User: The target is cytochrome c-551 from Staphylococcaceae.

Target sequence: MRTRITVLLFVILLAGCGTTEDRSTVQKETVADSEPGELVYKQTCVGCHGQDLDGRGSSMKDLRHIGSKLSEEDIKNVVINGRRSMPSGLVKDDEELDALVKWLHSHK

Starting minibinder sequence: SSEEEEFFKRMWAPMIKIRDAIRATKKLIKQRPPGSEEARILKIILAILEKILEMMQEMMERMERMMKQRNQ

The predicted pose of the binder on its target:
Amino acid sequence: MRTRITVLLFVILLAGCGTTEDRSTVQKETVADSEPGELVYKQTCVGCHGQDLDGRGSSMKDLRHIGSKLSEEDIKNVVINGRRSMPSGLVKDDEELDALVKWLHSHK
Amino acid sequence: SSEEEEFFKRMWAPMIKIRDAIRATKKLIKQRPPGSEEARILKIILAILEKILEMMQEMMERMERMMKQRNQ
Repeated sequence: MRTRITVLLFVILLAGCGTTEDRSTVQKETVADSEPGELVYKQTCVGCHGQDLDGRGSSMKDLRHIGSKLSEEDIKNVVINGRRSMPSGLVKDDEELDALVKWLHSHK
Repeated sequence: SSEEEEFFKRMWAPMIKIRDAIRATKKLIKQRPPGSEEARILKIILAILEKILEMMQEMMERMERMMKQRNQ
């Protein structure tokens, strides 16, 4: 009888702590989804380039493979200077710019 | 369509202004003593601006999803 009560208390504690595994997983997924470059993209670029980086059907705005087409330096120059339809100076903070450029370049 | 692209273009400029206001507000908060009345007021303003930006981002995401579903 006493041994069954002790085991039940341990089982209840473990069952009640199922969130420990979920919390660790959530924290991991949150960090992966909150990369600094991705945050800059969502705040600045998504309106034109799309949530999925696909340019919303415009091949001219498609960024899904930009890291295979342009170097980090080239991407940085486009963001700083803009192009015909793309405004210049959208990301003025150096840390944000660097994070955005690295994040974009990682898309091969 | 061109109507859908116009929606995204017309929403983009206000989103950039809200983003800039958030950044300016965060900078002002850092320049004030922690716990000051000014810092508390600025934190309320910051929360409002962040919510507005979140709502605008959600609107753009919903519009984009609707566009892609119609193209299926």

Model: Nothing here is measured in a lab: every structure is computed, and each effect is called from how the modelled interface is rated.

User: The first candidate is E5M, in the binder's first helix. What happens?

Model: The edit is predicted to destabilize the complex. Binder E5 forms a salt bridge with R56 in a target loop, and with methionine there the binder has no reliable placement. An uncharged side chain cannot pair with arginine that way, which may explain the loss.

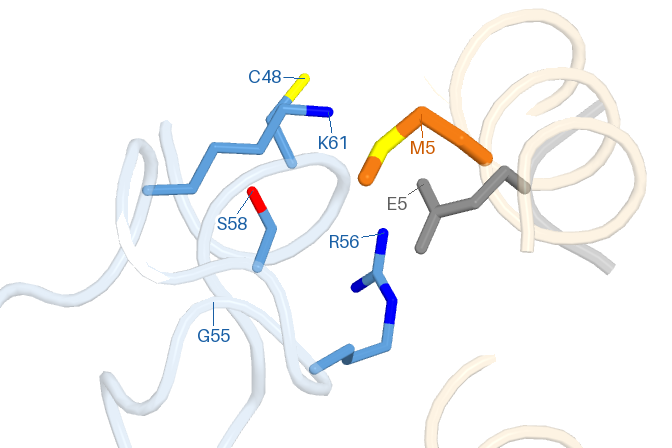
E5M near target R56, with the old side chain in gray, the new one in orange and target residues in blue. Here and below, any dashes link polar atoms that lie close in one sampled model; some don't hold up in repeat predictions, and the text doesn't count them.

User: What about K9Q, E50K and E61L together?

Model: This combination is predicted to destabilize the complex. Binder E61, in the second helix, rests against target Q51, while K9 and E50 have no lasting contact with the target. The model cannot settle on a binding arrangement, and no single edit can be blamed.

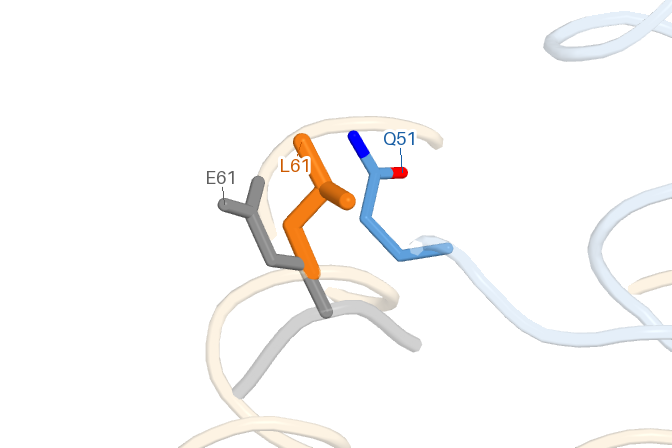
E61L beside target Q51.

User: And E58D, E64Y and R70E?

Model: Destabilization is predicted, with the docking left uncertain. Binder E58 and R70 make no regular target contact, but E64 lies against target G50, Q51 and R56, hydrogen-bonds to the Q51 backbone and forms a salt bridge with R56. Losing its charge is a plausible cause, though these edits are not separated.

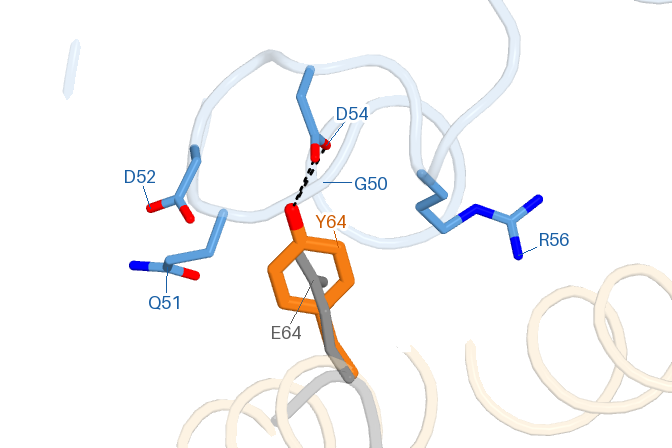
E64Y among target G50, Q51, D52, D54 and R56.

User: How does F8M fare?

Model: It is predicted to destabilize the complex greatly. Binder F8, in the first helix, leans on target R56, and the methionine variant finds no convincing fit. A flat aromatic ring may support arginine better than a flexible chain does.

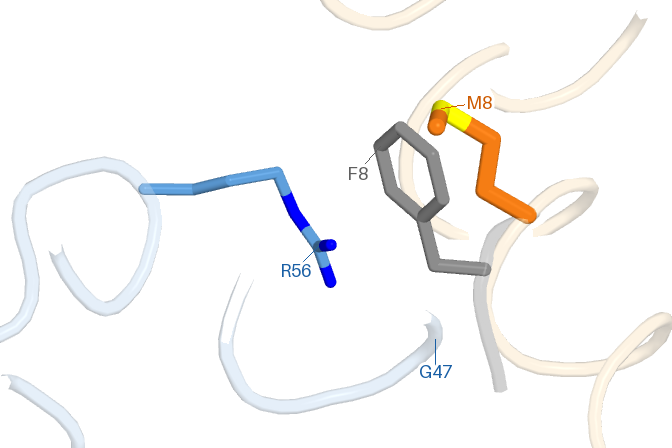
F8M with target G47 and R56.

User: Next come K51A, E58D and Q69A, all in the second helix.

Model: Together they are predicted to stabilize the complex, and this candidate becomes the working design. None of these binder positions holds a steady target contact before or after, so the contacts do not explain the gain. Alanine generally favors helices, but no edit can be credited individually.

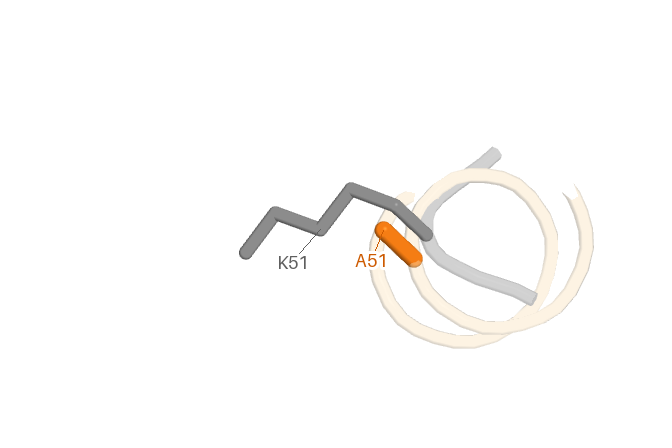
K51A, with no target residue near enough to be drawn.

User: What do M60K, E61R and K68A do to that design?

Model: They are predicted to destabilize the complex severely, leaving no dependable binding mode. In the working design, binder M60 packs against target V46 and G47, E61 touches target Q51, and K68 forms salt bridges with target D52 and D54. Putting charge on a nonpolar patch could hurt, as could removing the acidic loop's partner.

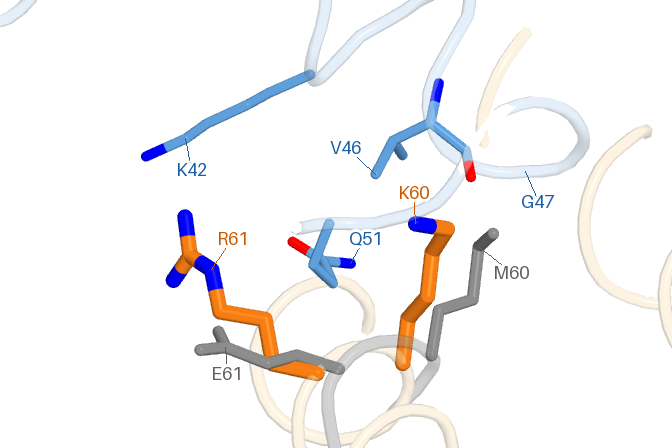
M60K and E61R near target K42, V46, G47 and Q51.

User: How about P14M, Q57V and E61L?

Model: The prediction is a large stabilization of the complex, making this the working design. Binder Q57 gives up a hydrogen bond to the target K42 backbone, and V57 instead nestles against target K42 and Q43. L61 extends the old contact with target Q51 to K42 and V46, and its backbone hydrogen-bonds to Q51. Binder position 14 stays clear of the target, though replacing proline may steady the first helix.

The binder also shifts: its F8 gains target G47, its R23 loses a salt bridge with target E96, and its K9 ends up near the like-charged target R56. Better nonpolar packing may drive the gain, but E61L also appears in an earlier losing combination, so the credit belongs to the set.

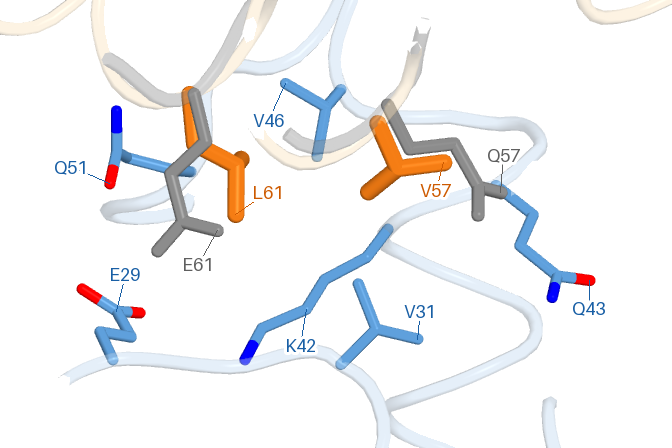
Q57V and E61L with target V31, K42, Q43, V46 and Q51.

User: What does E64Y do by itself?

Model: Alone, it is predicted to destabilize the complex sharply, and the binder's position becomes uncertain. Binder E64 hydrogen-bonds to both the backbone and side chain of target Q51 and pairs with target R56. Tyrosine is bulkier and uncharged, so this network apparently matters more than any relief from repulsion by target D54.

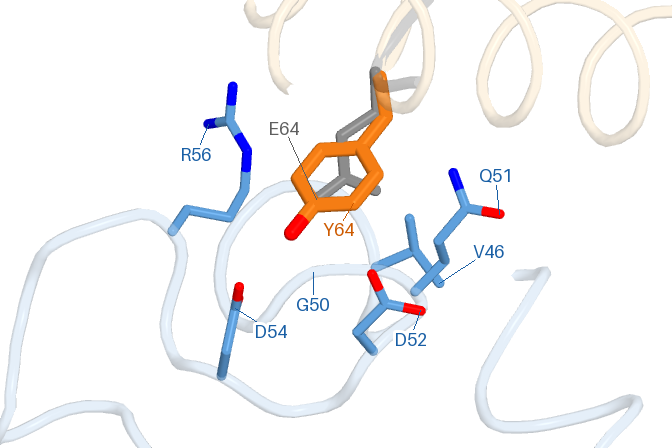
E64Y beside target G50, Q51, D54 and R56.

User: And E5F?

Model: A large destabilization is predicted. The salt bridge from binder E5 to target R56 disappears, and phenylalanine finds no stable contact in its place. Together with E5M, this suggests that the position needs its negative charge and gains little from a hydrophobic side chain.

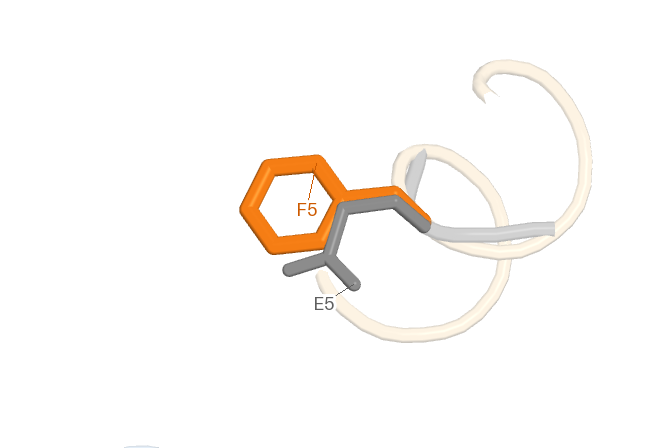
E5F, with no target residue close enough to appear.

User: What is the effect of F8Y?

Model: The complex is predicted to be strongly destabilized. Tyrosine still lies against target G47 and R56, as phenylalanine does. Farther along the binder, I16 loses target L90, and R19 trades a hydrogen bond to target Q43 for one to the L90 backbone. The added hydroxyl may nudge the helix, but the local contacts do not explain so large a loss.

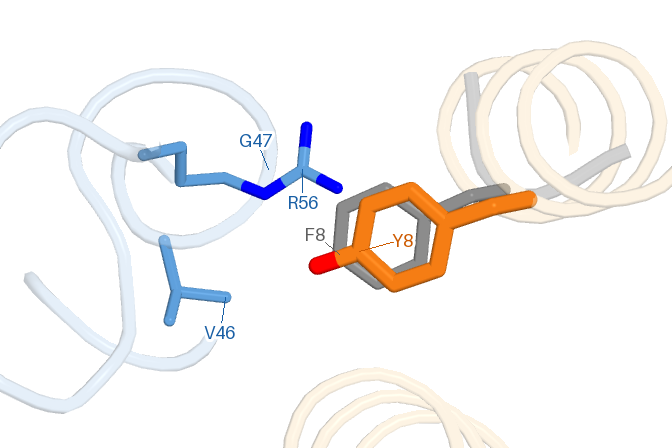
F8Y with target V46, G47 and R56.

User: What follows from E54P?

Model: It is predicted to destabilize the complex substantially. Binder position 54 only grazes target V31 with either residue. Elsewhere, binder I16 loses target L90 and binder D20 loses its salt bridge with target K92, although binder R23 regains target E96. Proline lacks the backbone hydrogen a helix needs, so it may distort the second helix and disturb distant contacts.

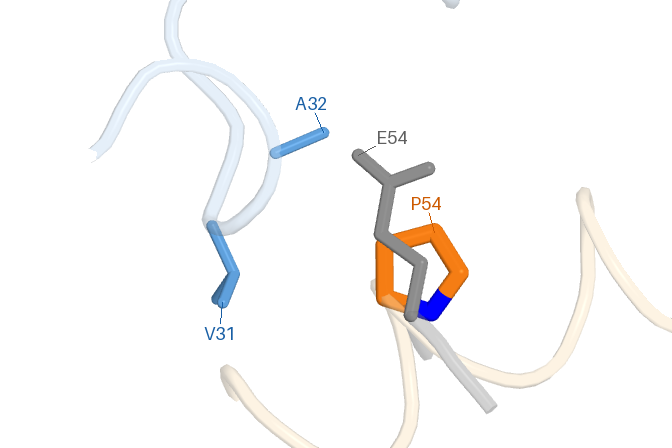
E54P near target V31 and A32.

User: How does R23Y, in the first helix, turn out?

Model: This edit is predicted to stabilize the complex and is carried into the working design. Like arginine, tyrosine packs against target K92 and D93 and hydrogen-bonds to the K92 backbone, and it adds a hydrogen bond to target E96. Nearby, binder R19 goes from hydrogen bonding with target T44 to packing against it. The ring probably suits this loop by covering it while offering a polar tip.

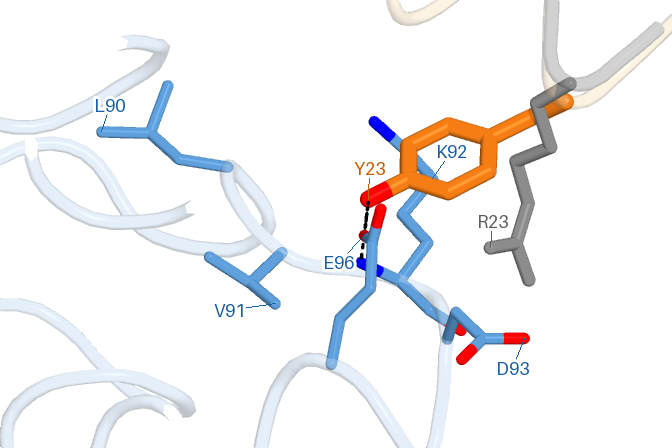
R23Y beside target K92, D93 and E96.

User: Now consider M15T, E50K and E64Y.

Model: These are predicted to destabilize the complex heavily. Binder position 15 only brushes the target, and position 50 has no persistent contact either way. Y64 lies against target G50, Q51 and R56, but without glutamate's hydrogen bonds or salt bridge. Binder L61 also loses its hydrogen bond to target Q51, and binder W12 loses target L90. This fits the result for E64Y alone: packing does not seem to replace the polar bonds.

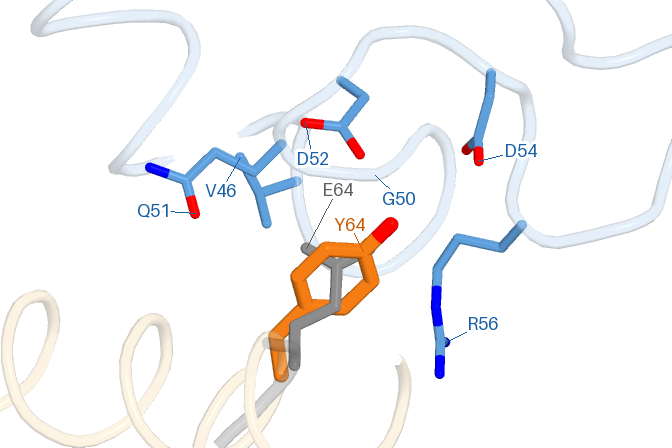
E64Y against target G50, Q51 and R56.

User: What about W12V?

Model: The swap is predicted to destabilize the complex. Binder W12, in the first helix, hydrogen-bonds to the target T44 backbone and covers target G47 and L90, whereas valine keeps only G47. Binder E64 also loses its salt bridge with target R56. Valine probably lacks the reach for this site, and it has no side-chain hydrogen-bond donor.

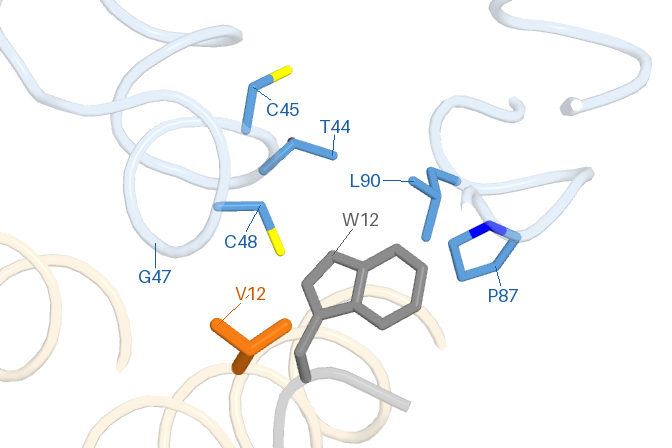
W12V with target T44, G47 and L90.

User: And L53H, in the second helix?

Model: Here the model predicts a destabilized complex. Both side chains sit against target Q43, but binder W12 rearranges, losing target L90 and its bond to the T44 backbone while settling against target Q43, T44 and V46. The more polar histidine may act indirectly by unseating the tryptophan.

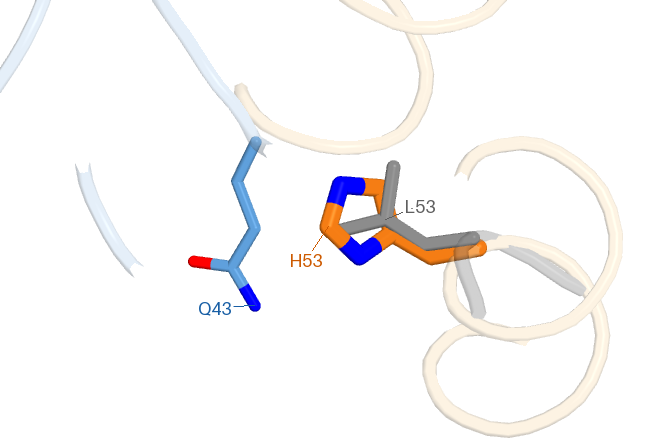
L53H next to target Q43.

User: What happens with R19L, L61Y and R65Q?

Model: A major destabilization is predicted, with no trustworthy docking. Binder R19 hydrogen-bonds to target Q43 and pairs with target E96, while binder R65 pairs with target E29 and hydrogen-bonds to target Q51. Neither replacement can form a salt bridge, and tyrosine may crowd the site that binder L61 fills. Their separate effects are unknown.

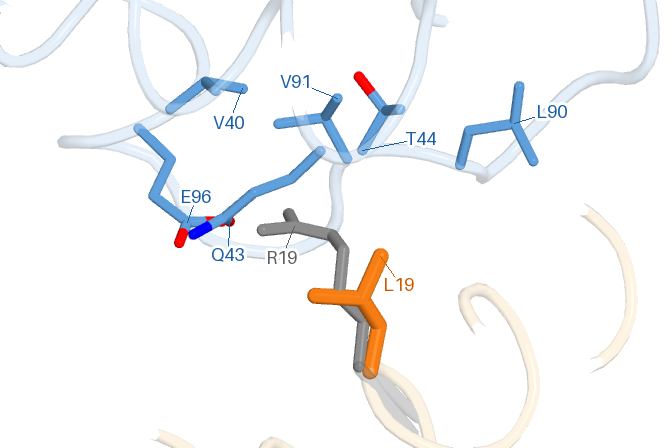
R19L near target Q43, T44 and E96.

User: How do K9Q, I48T and E64Y fare?

Model: They are predicted to destabilize the complex markedly, and no clear arrangement emerges. K9Q removes a positive charge near target R56, which could in principle help, and binder I48 has no regular target contact. E64Y is the likeliest cause, given its effect alone.

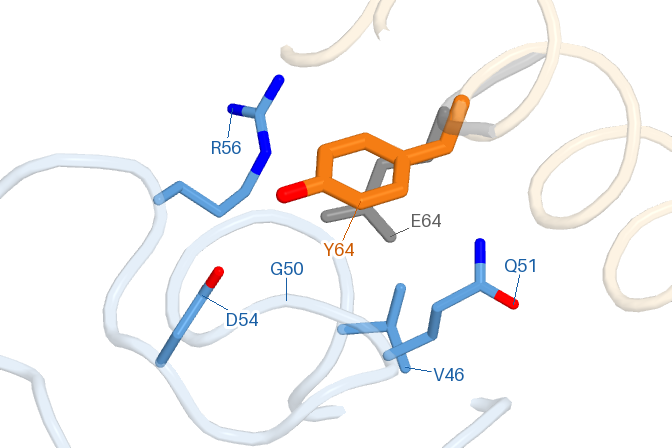
E64Y with target G50, Q51, D54 and R56.

User: What about D58Y, L61H and E64K?

Model: The complex is predicted to be far less stable, with the binder's placement unresolved. Binder D58 scarcely meets target V31, but L61H brings polarity to the packing against target K42 and V46, and E64K puts a positive charge where target R56 has an acidic partner. Either could contribute.

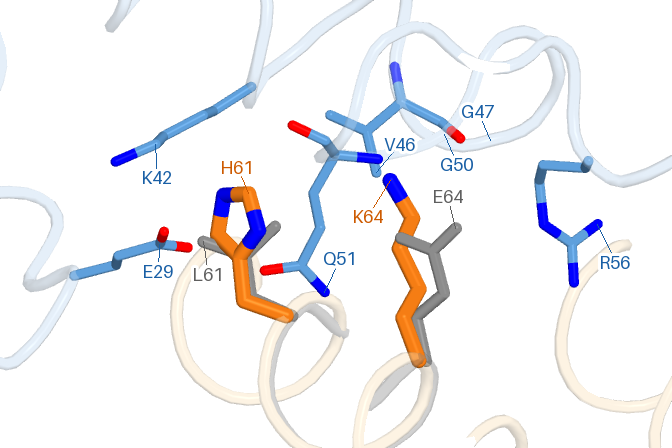
L61H and E64K near target K42, V46, Q51 and R56.

User: And E54P, R65F and K68E?

Model: This set is predicted to destabilize the complex greatly, and the model cannot place the binder with confidence. Binder E54 rests on target V31, and proline there is already unfavorable alone. R65F removes the charge that pairs with target E29, while K68E turns the partner of target D52 and D54 into another acid. All are plausible liabilities.

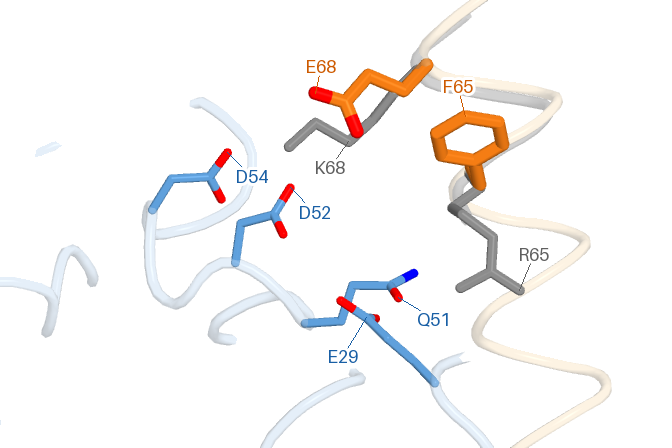
R65F and K68E with target E29, Q51, D52 and D54.

User: Which design is best overall?

Model: It is the working design carrying P14M, R23Y, K51A, Q57V, E58D, E61L and Q69A. Its modelled interface is confident, and it is predicted to form a much more stable complex than the starting binder.

Final sequence: SSEEEEFFKRMWAMMIKIRDAIYATKKLIKQRPPGSEEARILKIILAILEAILEMMVDMMLRMERMMKARNQ

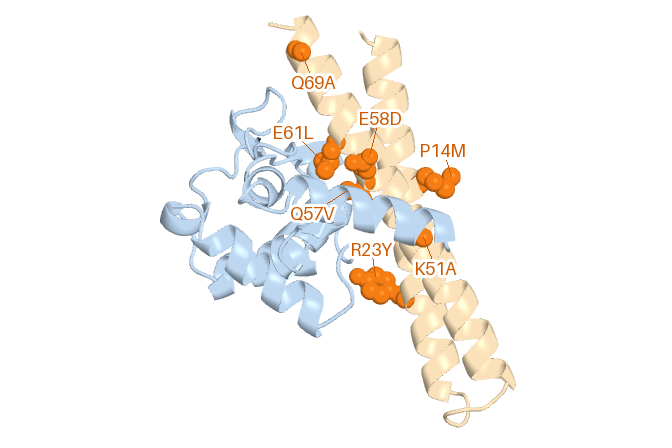
The whole final complex, with the target in pale blue, the binder in pale orange and side chains that differ from the start as orange spheres.

User: What does this target want from a binder?

Model: The predictions favor a nonpolar center bordered by matched charges. Around target R56, they favor glutamate at binder positions 5 and 64, the latter also bonding to target Q51, and phenylalanine at 8. They favor tryptophan at 12 to span target T44, G47 and L90, leucine at 53 against target Q43, and tyrosine at 23 against target K92, D93 and E96.

Binder V57 and L61 appear to suit the patch around target K42, Q43 and V46, though that evidence comes from combined edits. The same caution applies to keeping binder R19, R65 and K68 opposite target E96, E29 and the D52 and D54 pair, respectively.

The predictions argue against removing the acids that face target R56, replacing binder F8 with methionine or even tyrosine, shrinking binder W12 to valine, and putting histidine at 53 or proline at 54 in the second helix.